Reshaping a minibinder for a gammaproteobacterial FMN-binding protein

The starting design was a 69-residue minibinder that wrapped around an FMN-binding domain-containing protein from Gammaproteobacteria. All structures here were computed, and every gain, loss or lack of effect is an estimate rather than a measurement.

Target sequence: MRLIIARGPWVRYWMQGDTTAWVLDEIGKEQPITMALAIGASGVKSIQVLEYRESRGGEIQYPFFTQQFDHAVLEQSNNKLKLDRNIDGITGATLSVRAMTKVAKVALYLHSKVMEAKLGNLARQS

Starting binder: MKYSPEEIRKIIYKLFPGLKGPIAEVELTEEQNKQYENLKLAITKGMDENEDDSFEVEKPVKITYKPEQ

Co-folded model of the target and the binder:
């Protein structure tokens, strides 16, 4: 079975309890960046780069940068959503910083929808 | 993507060592994949157009809860 991540007709996620895991691609400058995320009840648990395919902008792989996402959540005001914090950029890595930020928002949003569906399903069965 | 399902599971367990025991894998339907693509576009639009990078999702993504057994 071919596994299609983030770009094909089939997005997949993995879950255990209240944790979901995501492997997502997002274009940095010209090539996709493959990132893995774990999202839990208190927001982002972990975000890691699995594959980086360019010569520049790879600084997003280091903990000094990725730790900014620890416990990040989406905040809602009216019909708008945003991260609960600002992500400090990296000079010379603007596009890769942007790509990781997008992927974090995608994973956080989708996680919330998985949890809504899980809770709704459990309520109907009780 | 060149990873098999078994390779992906190993990556997930290695990356997130707090996960223990069985992990459910869920594949989005075709309609859910369209909603996922619209979500990505909405996020991109928010980052391009809004000063605070906020985004709106007019058609919420609907996830079906069907964990594999």
């Amino acid at each position: 079975m071919r596994l299609i991540i983030a770009r094909g007709p089939w997005v997949r996620y993995w879950m255990q309890g209240d944790t979901t895991a995501w492997v997502l691609d997002e274009i940095g400058k010209e090539q996709p960046i493959t990132m893995a995320l774990a999202i839990g009840a208190s927001g982002v648990k972990s975000i890691q780069v699995l594959e980086y395919r360019e010569s520049r902008g790879g600084e997003i792989q280091y903990p000094f940068f990725t730790q900014q996402f620890d416990h990040a959540v989406l905040e809602q005001s009216n019909n708008k959503l945003k991260l609960d914090r600002n992500i400090d950029g990296i000079t010379g890595a603007t596009l890769s910083v942007r790509a990781m930020t997008k992927v974090a928002k995608v994973a956080l949003y989708l996680h919330s929808k998985v949890m809504e569906a899980k809770l709704g399903n459990l309520a109907r069965q009780s | 993507m060149k990873y098999s399902p078994e390779e992906i599971r190993k990556i997930i367990y290695k990356l997130f060592p707090g996960l223990k025991g069985p992990i459910a894998e869920v594949e989005l339907t075709e309609e859910q994949n369209k909603q996922y693509e619209n979500l990505k576009l909405a996020i991109t639009k928010g980052m391009d157009e809004n000063e605070d990078d906020s985004f709106e999702v007019e058609k919420p993504v609907k996830i079906t809860y069907k964990p594999e057994q």

The binder's first helix lay on the target's sheet, and binder residues 24 to 28 paired through their backbone with the target strand running from Val11 to Met15. The second helix rested against the target helix bearing Lys102, Val106 and Leu110. A long tail then passed target Leu81 and returned along that helix. Each round altered the parent sequence, the best design found up to that point.

Round 1 put leucine in place of Glu30 and glutamine in place of Ile43, and predicted binding was much weaker. Glu30 had only grazed target Trp10, whereas Ile43 had lain against target Lys102, Lys105 and Val106. Losing that nonpolar contact may have been costly, but the variant could not be placed reliably, and neither substitution was tested alone.

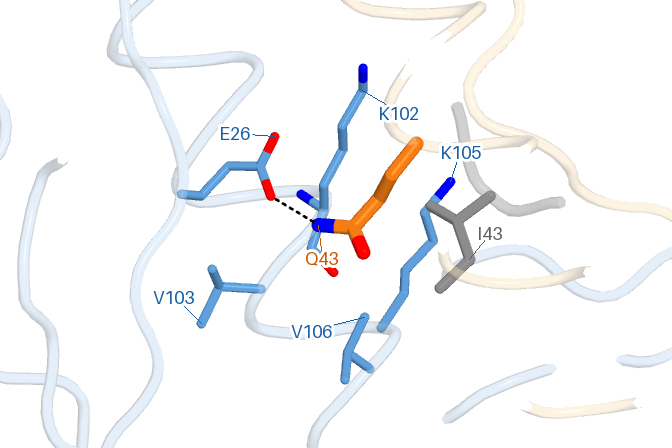
Glutamine in place of Ile43 near target Lys102, Lys105 and Val106, with the old side chain gray, the new one orange and the target's residues blue. Here and below, any dashes link polar atoms that lie close in one sampled model; only those that persist from model to model count as bonds in the text.

In round 2, valine in place of Met1 left predicted affinity essentially unchanged. The methionine had no consistent partner and the valine merely brushed target Ile4, so the parent was kept.

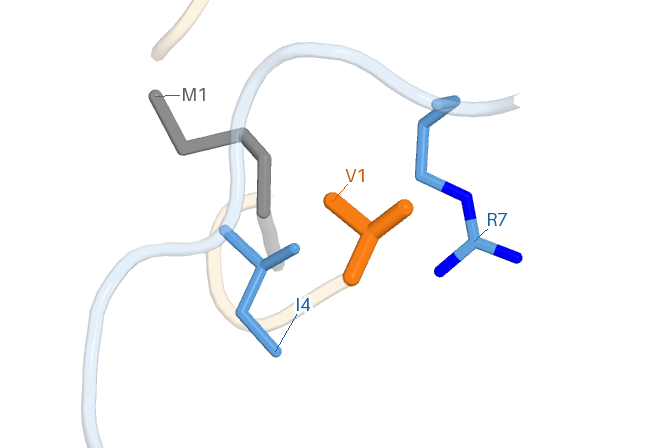
Valine in place of Met1 near target Ile4 and Arg7, with the old binder overlaid on the new pose.

Serine in place of Glu27, in round 3, was also predicted to be neutral and was not adopted. The glutamate had touched target Trp10 and formed a salt bridge with Arg12, while serine scarcely reached the target. That ion pair was apparently dispensable, perhaps because binder Glu25 also paired with Arg12.

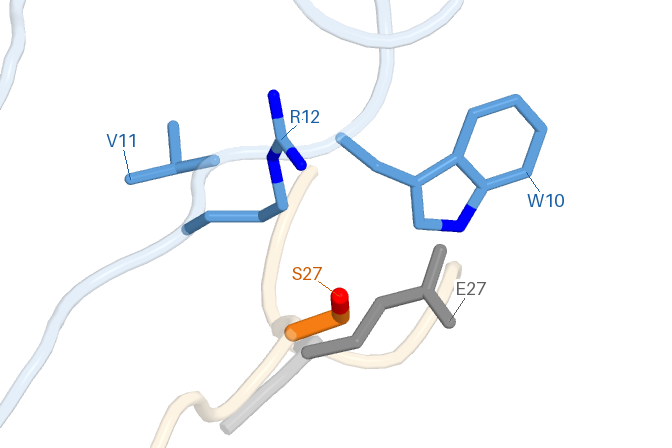
Serine in place of Glu27 beside target Trp10, Val11 and Arg12.

Round 4 tried glutamate in place of Asp53, with no appreciable change in predicted binding. A salt bridge to target Lys105 replaced a backbone hydrogen bond to the same residue, while binder Pro22 and Ala24 lost backbone hydrogen bonds elsewhere. The parent stayed as it was.

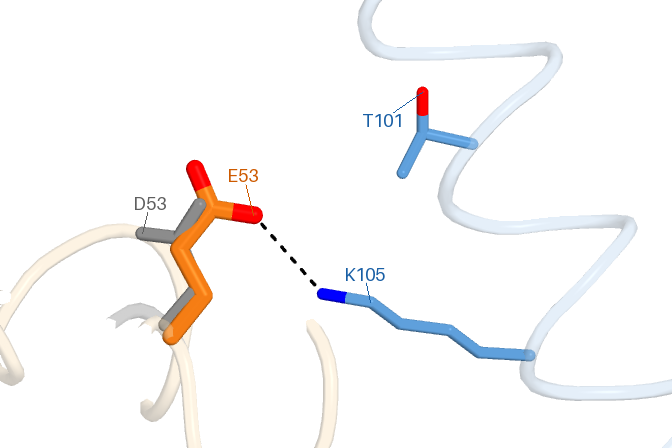
Glutamate in place of Asp53 near target Thr101 and Lys105.

Arginine in place of Phe55, in round 5, was predicted to destabilize the complex severely. The phenyl ring had nestled among target Leu74, Leu81 and Lys105, with its backbone hydrogen-bonded to that of Leu81. Arginine held no lasting contact, and the binder shifted. A positive charge was probably ill suited to a site made of two leucines and a lysine.

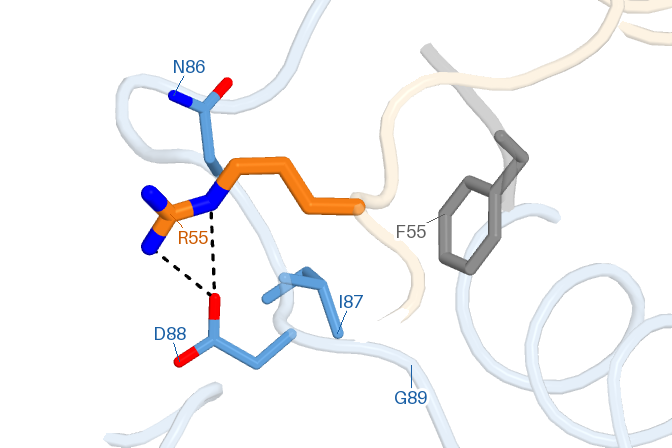
Arginine in place of Phe55 with target Asn86 to Gly89, the old binder overlaid on the new pose.

With phenylalanine in place of Leu28, the round 6 variant was predicted to bind more tightly and became the parent. Phenylalanine preserved the backbone bond to target Val11 and the packing against Val11 and Tyr13, and it also reached Trp22 and Leu110. The larger ring evidently filled a hydrophobic space between the target's sheet and helix.

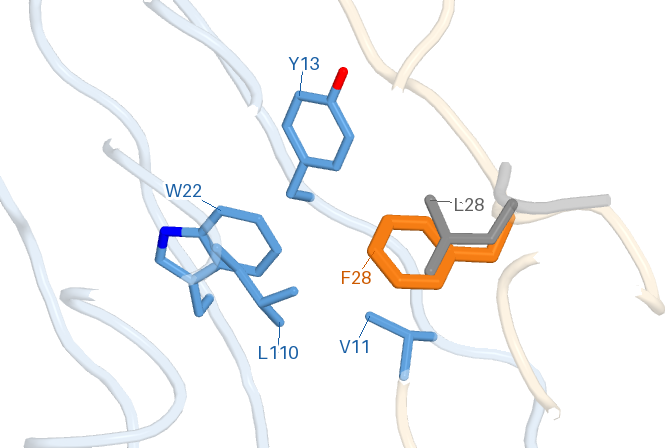
Phenylalanine in place of Leu28 among target Val11, Tyr13, Trp22 and Leu110.

Round 7 combined tryptophan in place of Leu39 with tyrosine in place of Thr44, and predicted affinity was far lower. Leucine had touched target Val106, Tyr109 and Leu110, but tryptophan retained only Tyr109. Tyrosine leaned on target Lys102 without the threonine's hydrogen bond. Binder Tyr36 and Ile43 lost contacts too, suggesting that one or both bulky rings kept the helix from seating closely.

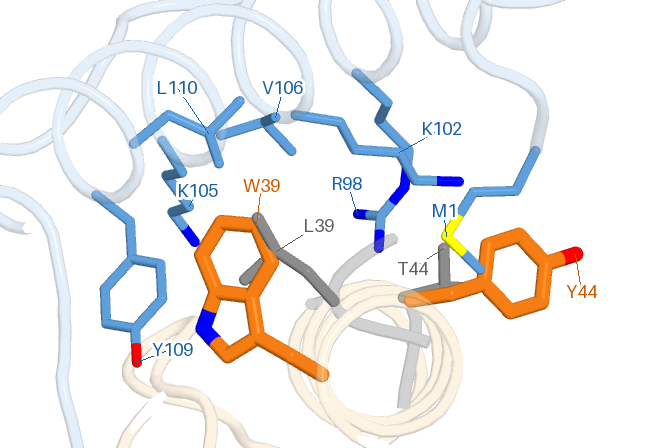
Tryptophan in place of Leu39 and tyrosine in place of Thr44, with target Lys102, Val106, Tyr109 and Leu110.

Phenylalanine in place of Lys20 made little difference to predicted binding in round 8 and was set aside. The lysine had bonded to target Gln16 through its backbone, and the phenylalanine only skimmed that residue. The new ring found no hydrophobic surface to cover.

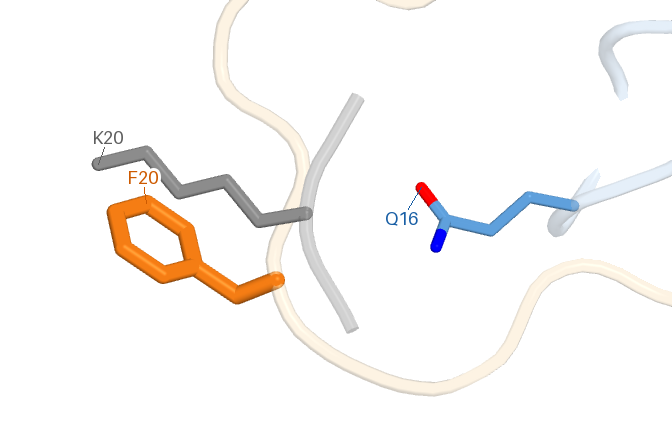
Phenylalanine in place of Lys20 near target Gln16.

Round 9 introduced isoleucine in place of Lys59 and proline in place of Ile63. The pair was predicted to stabilize the complex, and both were carried forward. Position 59 had no regular partner before or after. Proline kept contact with target Lys113 and Val114 but not Ala117, while binder Thr64 and Glu68 gained hydrogen bonds to target Tyr13 and Gly17. Proline restricts the backbone and may have ordered the tail, although its share of the gain was not isolated.

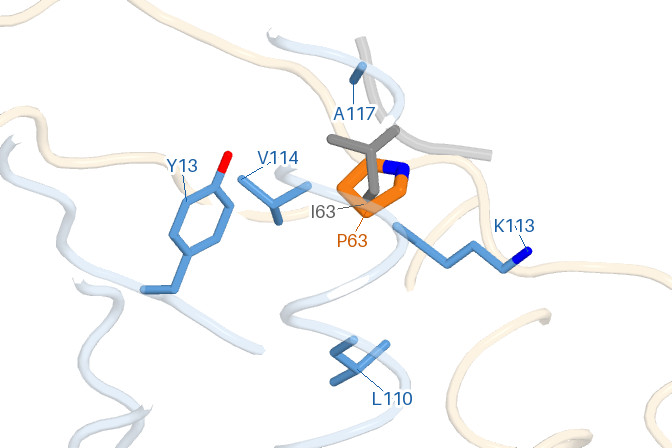
Proline in place of Ile63 near target Tyr13, Lys113, Val114 and Ala117.

Round 10 placed glutamine at Phe16, proline at Gly18, phenylalanine at Glu30 and alanine at Glu68. Predicted binding was far weaker. Phe16 had covered target Ala21, Ala36, Leu37, Ala38 and Ser46, whereas glutamine turned to Thr19 and Lys45. Position 18 lost a faint contact with target Gln16, and position 68 lost its hold on Gln16 and Gly17. Phe30 added contacts with target Pro9, Val11 and Leu110, yet the set still fared poorly. Removing the ring from a largely nonpolar patch was one plausible cause.

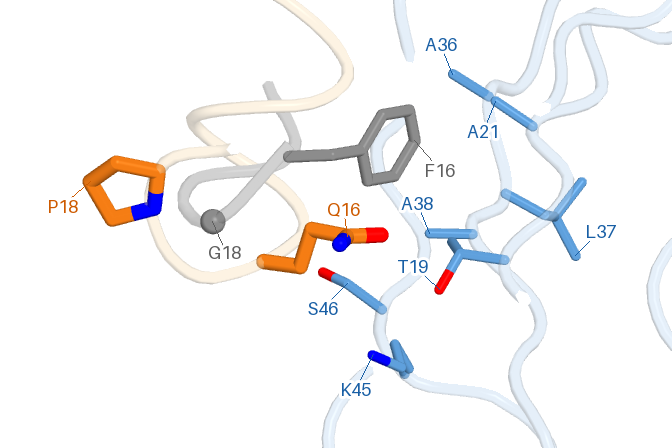
Glutamine in place of Phe16 and proline in place of Gly18, with target Thr19, Ala21, Ala36, Leu37, Ala38 and Lys45.

Tyrosine in place of Phe55 and aspartate in place of Glu56 lowered predicted affinity sharply in round 11. Like arginine earlier, tyrosine lost the site at target Leu74 and Leu81, and the binder moved. Aspartate gave up target Asn79 for a glancing contact with Tyr109. The site may not tolerate even an added hydroxyl, though the second substitution left this uncertain.

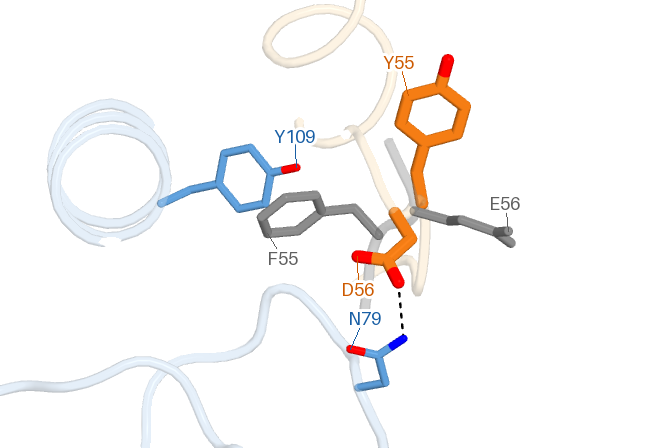
Tyrosine in place of Phe55 and aspartate in place of Glu56, with target Asn79 and Tyr109 and the old binder overlaid on the new pose.

Round 12 placed glutamate at Leu19, glutamine at both Glu27 and Asn33, and threonine at Glu56. Predicted affinity was higher, and all four entered the parent. Gln27 hydrogen-bonded to target Arg12 instead of forming a salt bridge, and Gln33 kept the asparagine's contacts with Trp10 and Val11. Glu19 let go of target Gln16 and Thr19, and Thr56 lightly touched Asn79 and Lys80. Near the binder's N terminus, Lys2, Tyr3 and Ile12 gained packing, while Phe16 lost some. These contacts did not clearly explain the gain.

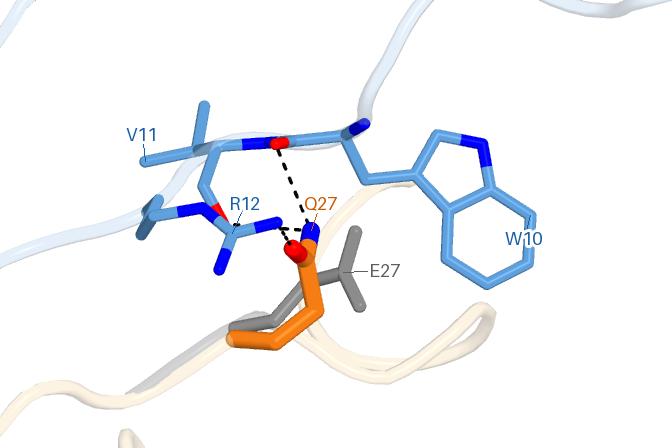
Glutamine in place of Glu27 beside target Trp10, Val11 and Arg12.

In round 13, glutamine replaced Lys2, phenylalanine Met47, glutamate Asp52 and valine Pro63. The variant was predicted to bind much more weakly. Gln2 lost target Glu51, Phe47 lost Thr101, and Val63 exchanged Lys113 for Tyr13. Position 52 remained marginal. Binder Leu39, Ile43 and Thr44 also shed contacts, so a rigid ring at 47 may have unsettled the helix, but no single substitution could be blamed.

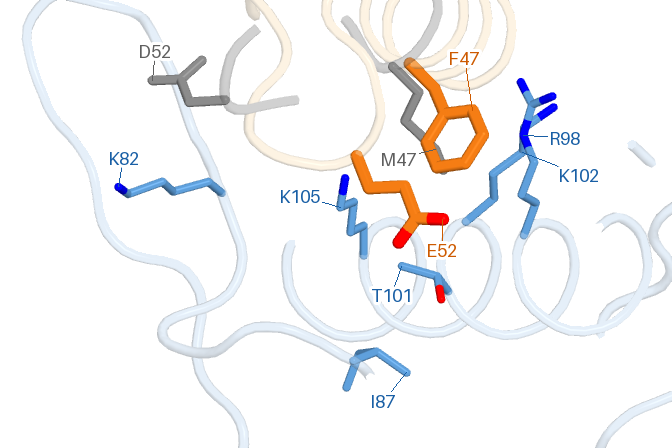
Phenylalanine in place of Met47 and glutamate in place of Asp52, with target Lys82, Arg98, Thr101, Lys102 and Lys105.

Predicted binding was weaker in round 14, with alanine in place of Val57. Both residues touched target Tyr109, but alanine's lone methyl group presumably covered less of the ring. Valine was retained.

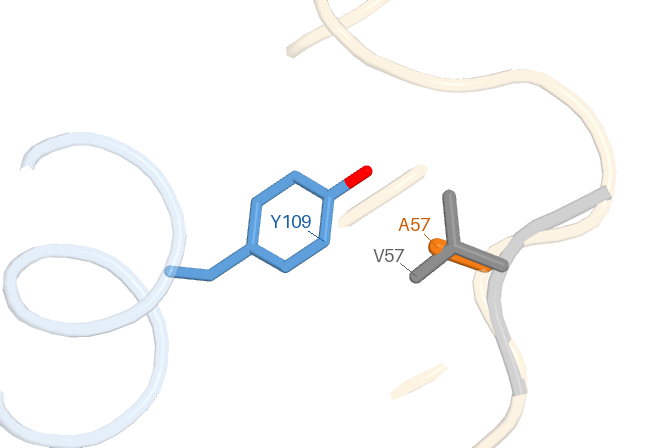
Alanine in place of Val57 against target Tyr109.

Round 15 restored leucine in place of Phe28, which was predicted to destabilize the complex greatly. Leucine still met target Val11 and Tyr13 but fell short of Trp22 and Leu110. This reversal supported the reading of round 6, and phenylalanine stayed.

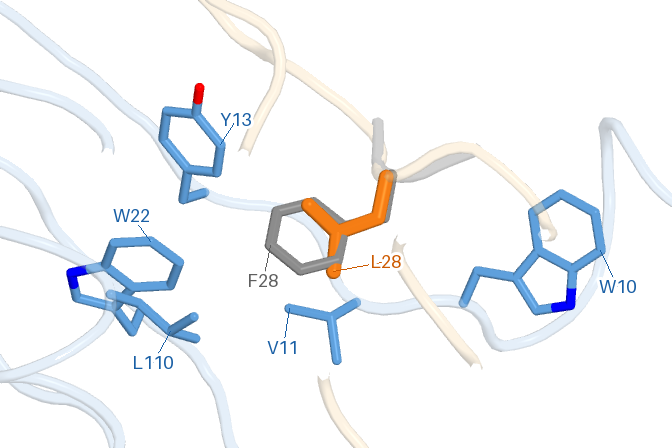
Leucine in place of Phe28 among target Val11, Tyr13, Trp22 and Leu110.

Arginine in place of Lys40, in round 16, left predicted affinity about level. Either residue formed a salt bridge with target Glu26, and the lysine was kept.

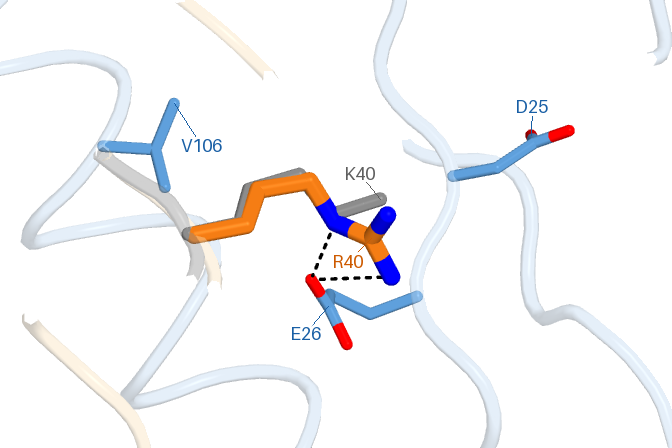
Arginine in place of Lys40 near target Asp25 and Glu26.

The best design was therefore that of round 12, carrying Glu19, Gln27, Phe28, Gln33, Thr56, Ile59 and Pro63. Its interface was modelled with confidence, and its predicted binding was far stronger than that of the starting design.

Final binder: MKYSPEEIRKIIYKLFPGEKGPIAEVQFTEEQQKQYENLKLAITKGMDENEDDSFTVEIPVKPTYKPEQ

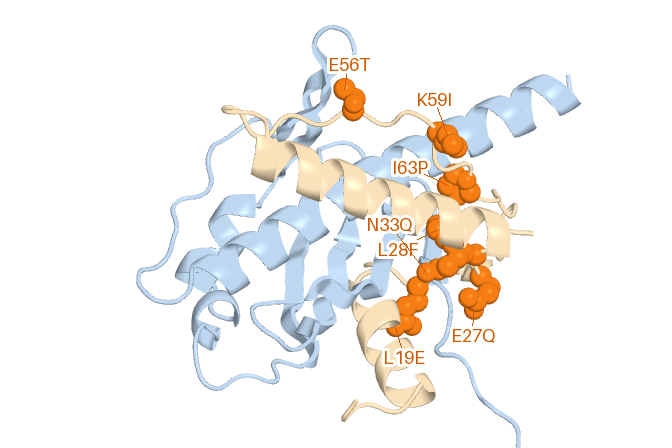
The whole final complex, with the target pale blue, the binder pale orange and side chains that differ from the start as orange spheres.

For this target, the predictions favor a binder that pairs its backbone with the strand from Val11 to Met15 and fills the nearby nonpolar sites closely. The clearest preferences are phenylalanine at binder position 28, reaching target Trp22 and Leu110, phenylalanine at 55, against target Leu74 and Leu81, and valine over alanine at 57, on target Tyr109. Evidence from combined substitutions also favors keeping binder Phe16 on the sheet, Leu39, Ile43, Thr44 and Met47 along the target helix, and Pro63 in the tail. Charged or polar replacements at 16, 43 and 55, and aromatic bulk in the second helix at 39, 44 and 47, appeared only in designs predicted to bind much more weakly and are best avoided. Adding or removing a salt bridge at the interface's edge made little predicted difference, so the fit of nonpolar side chains appears to matter more.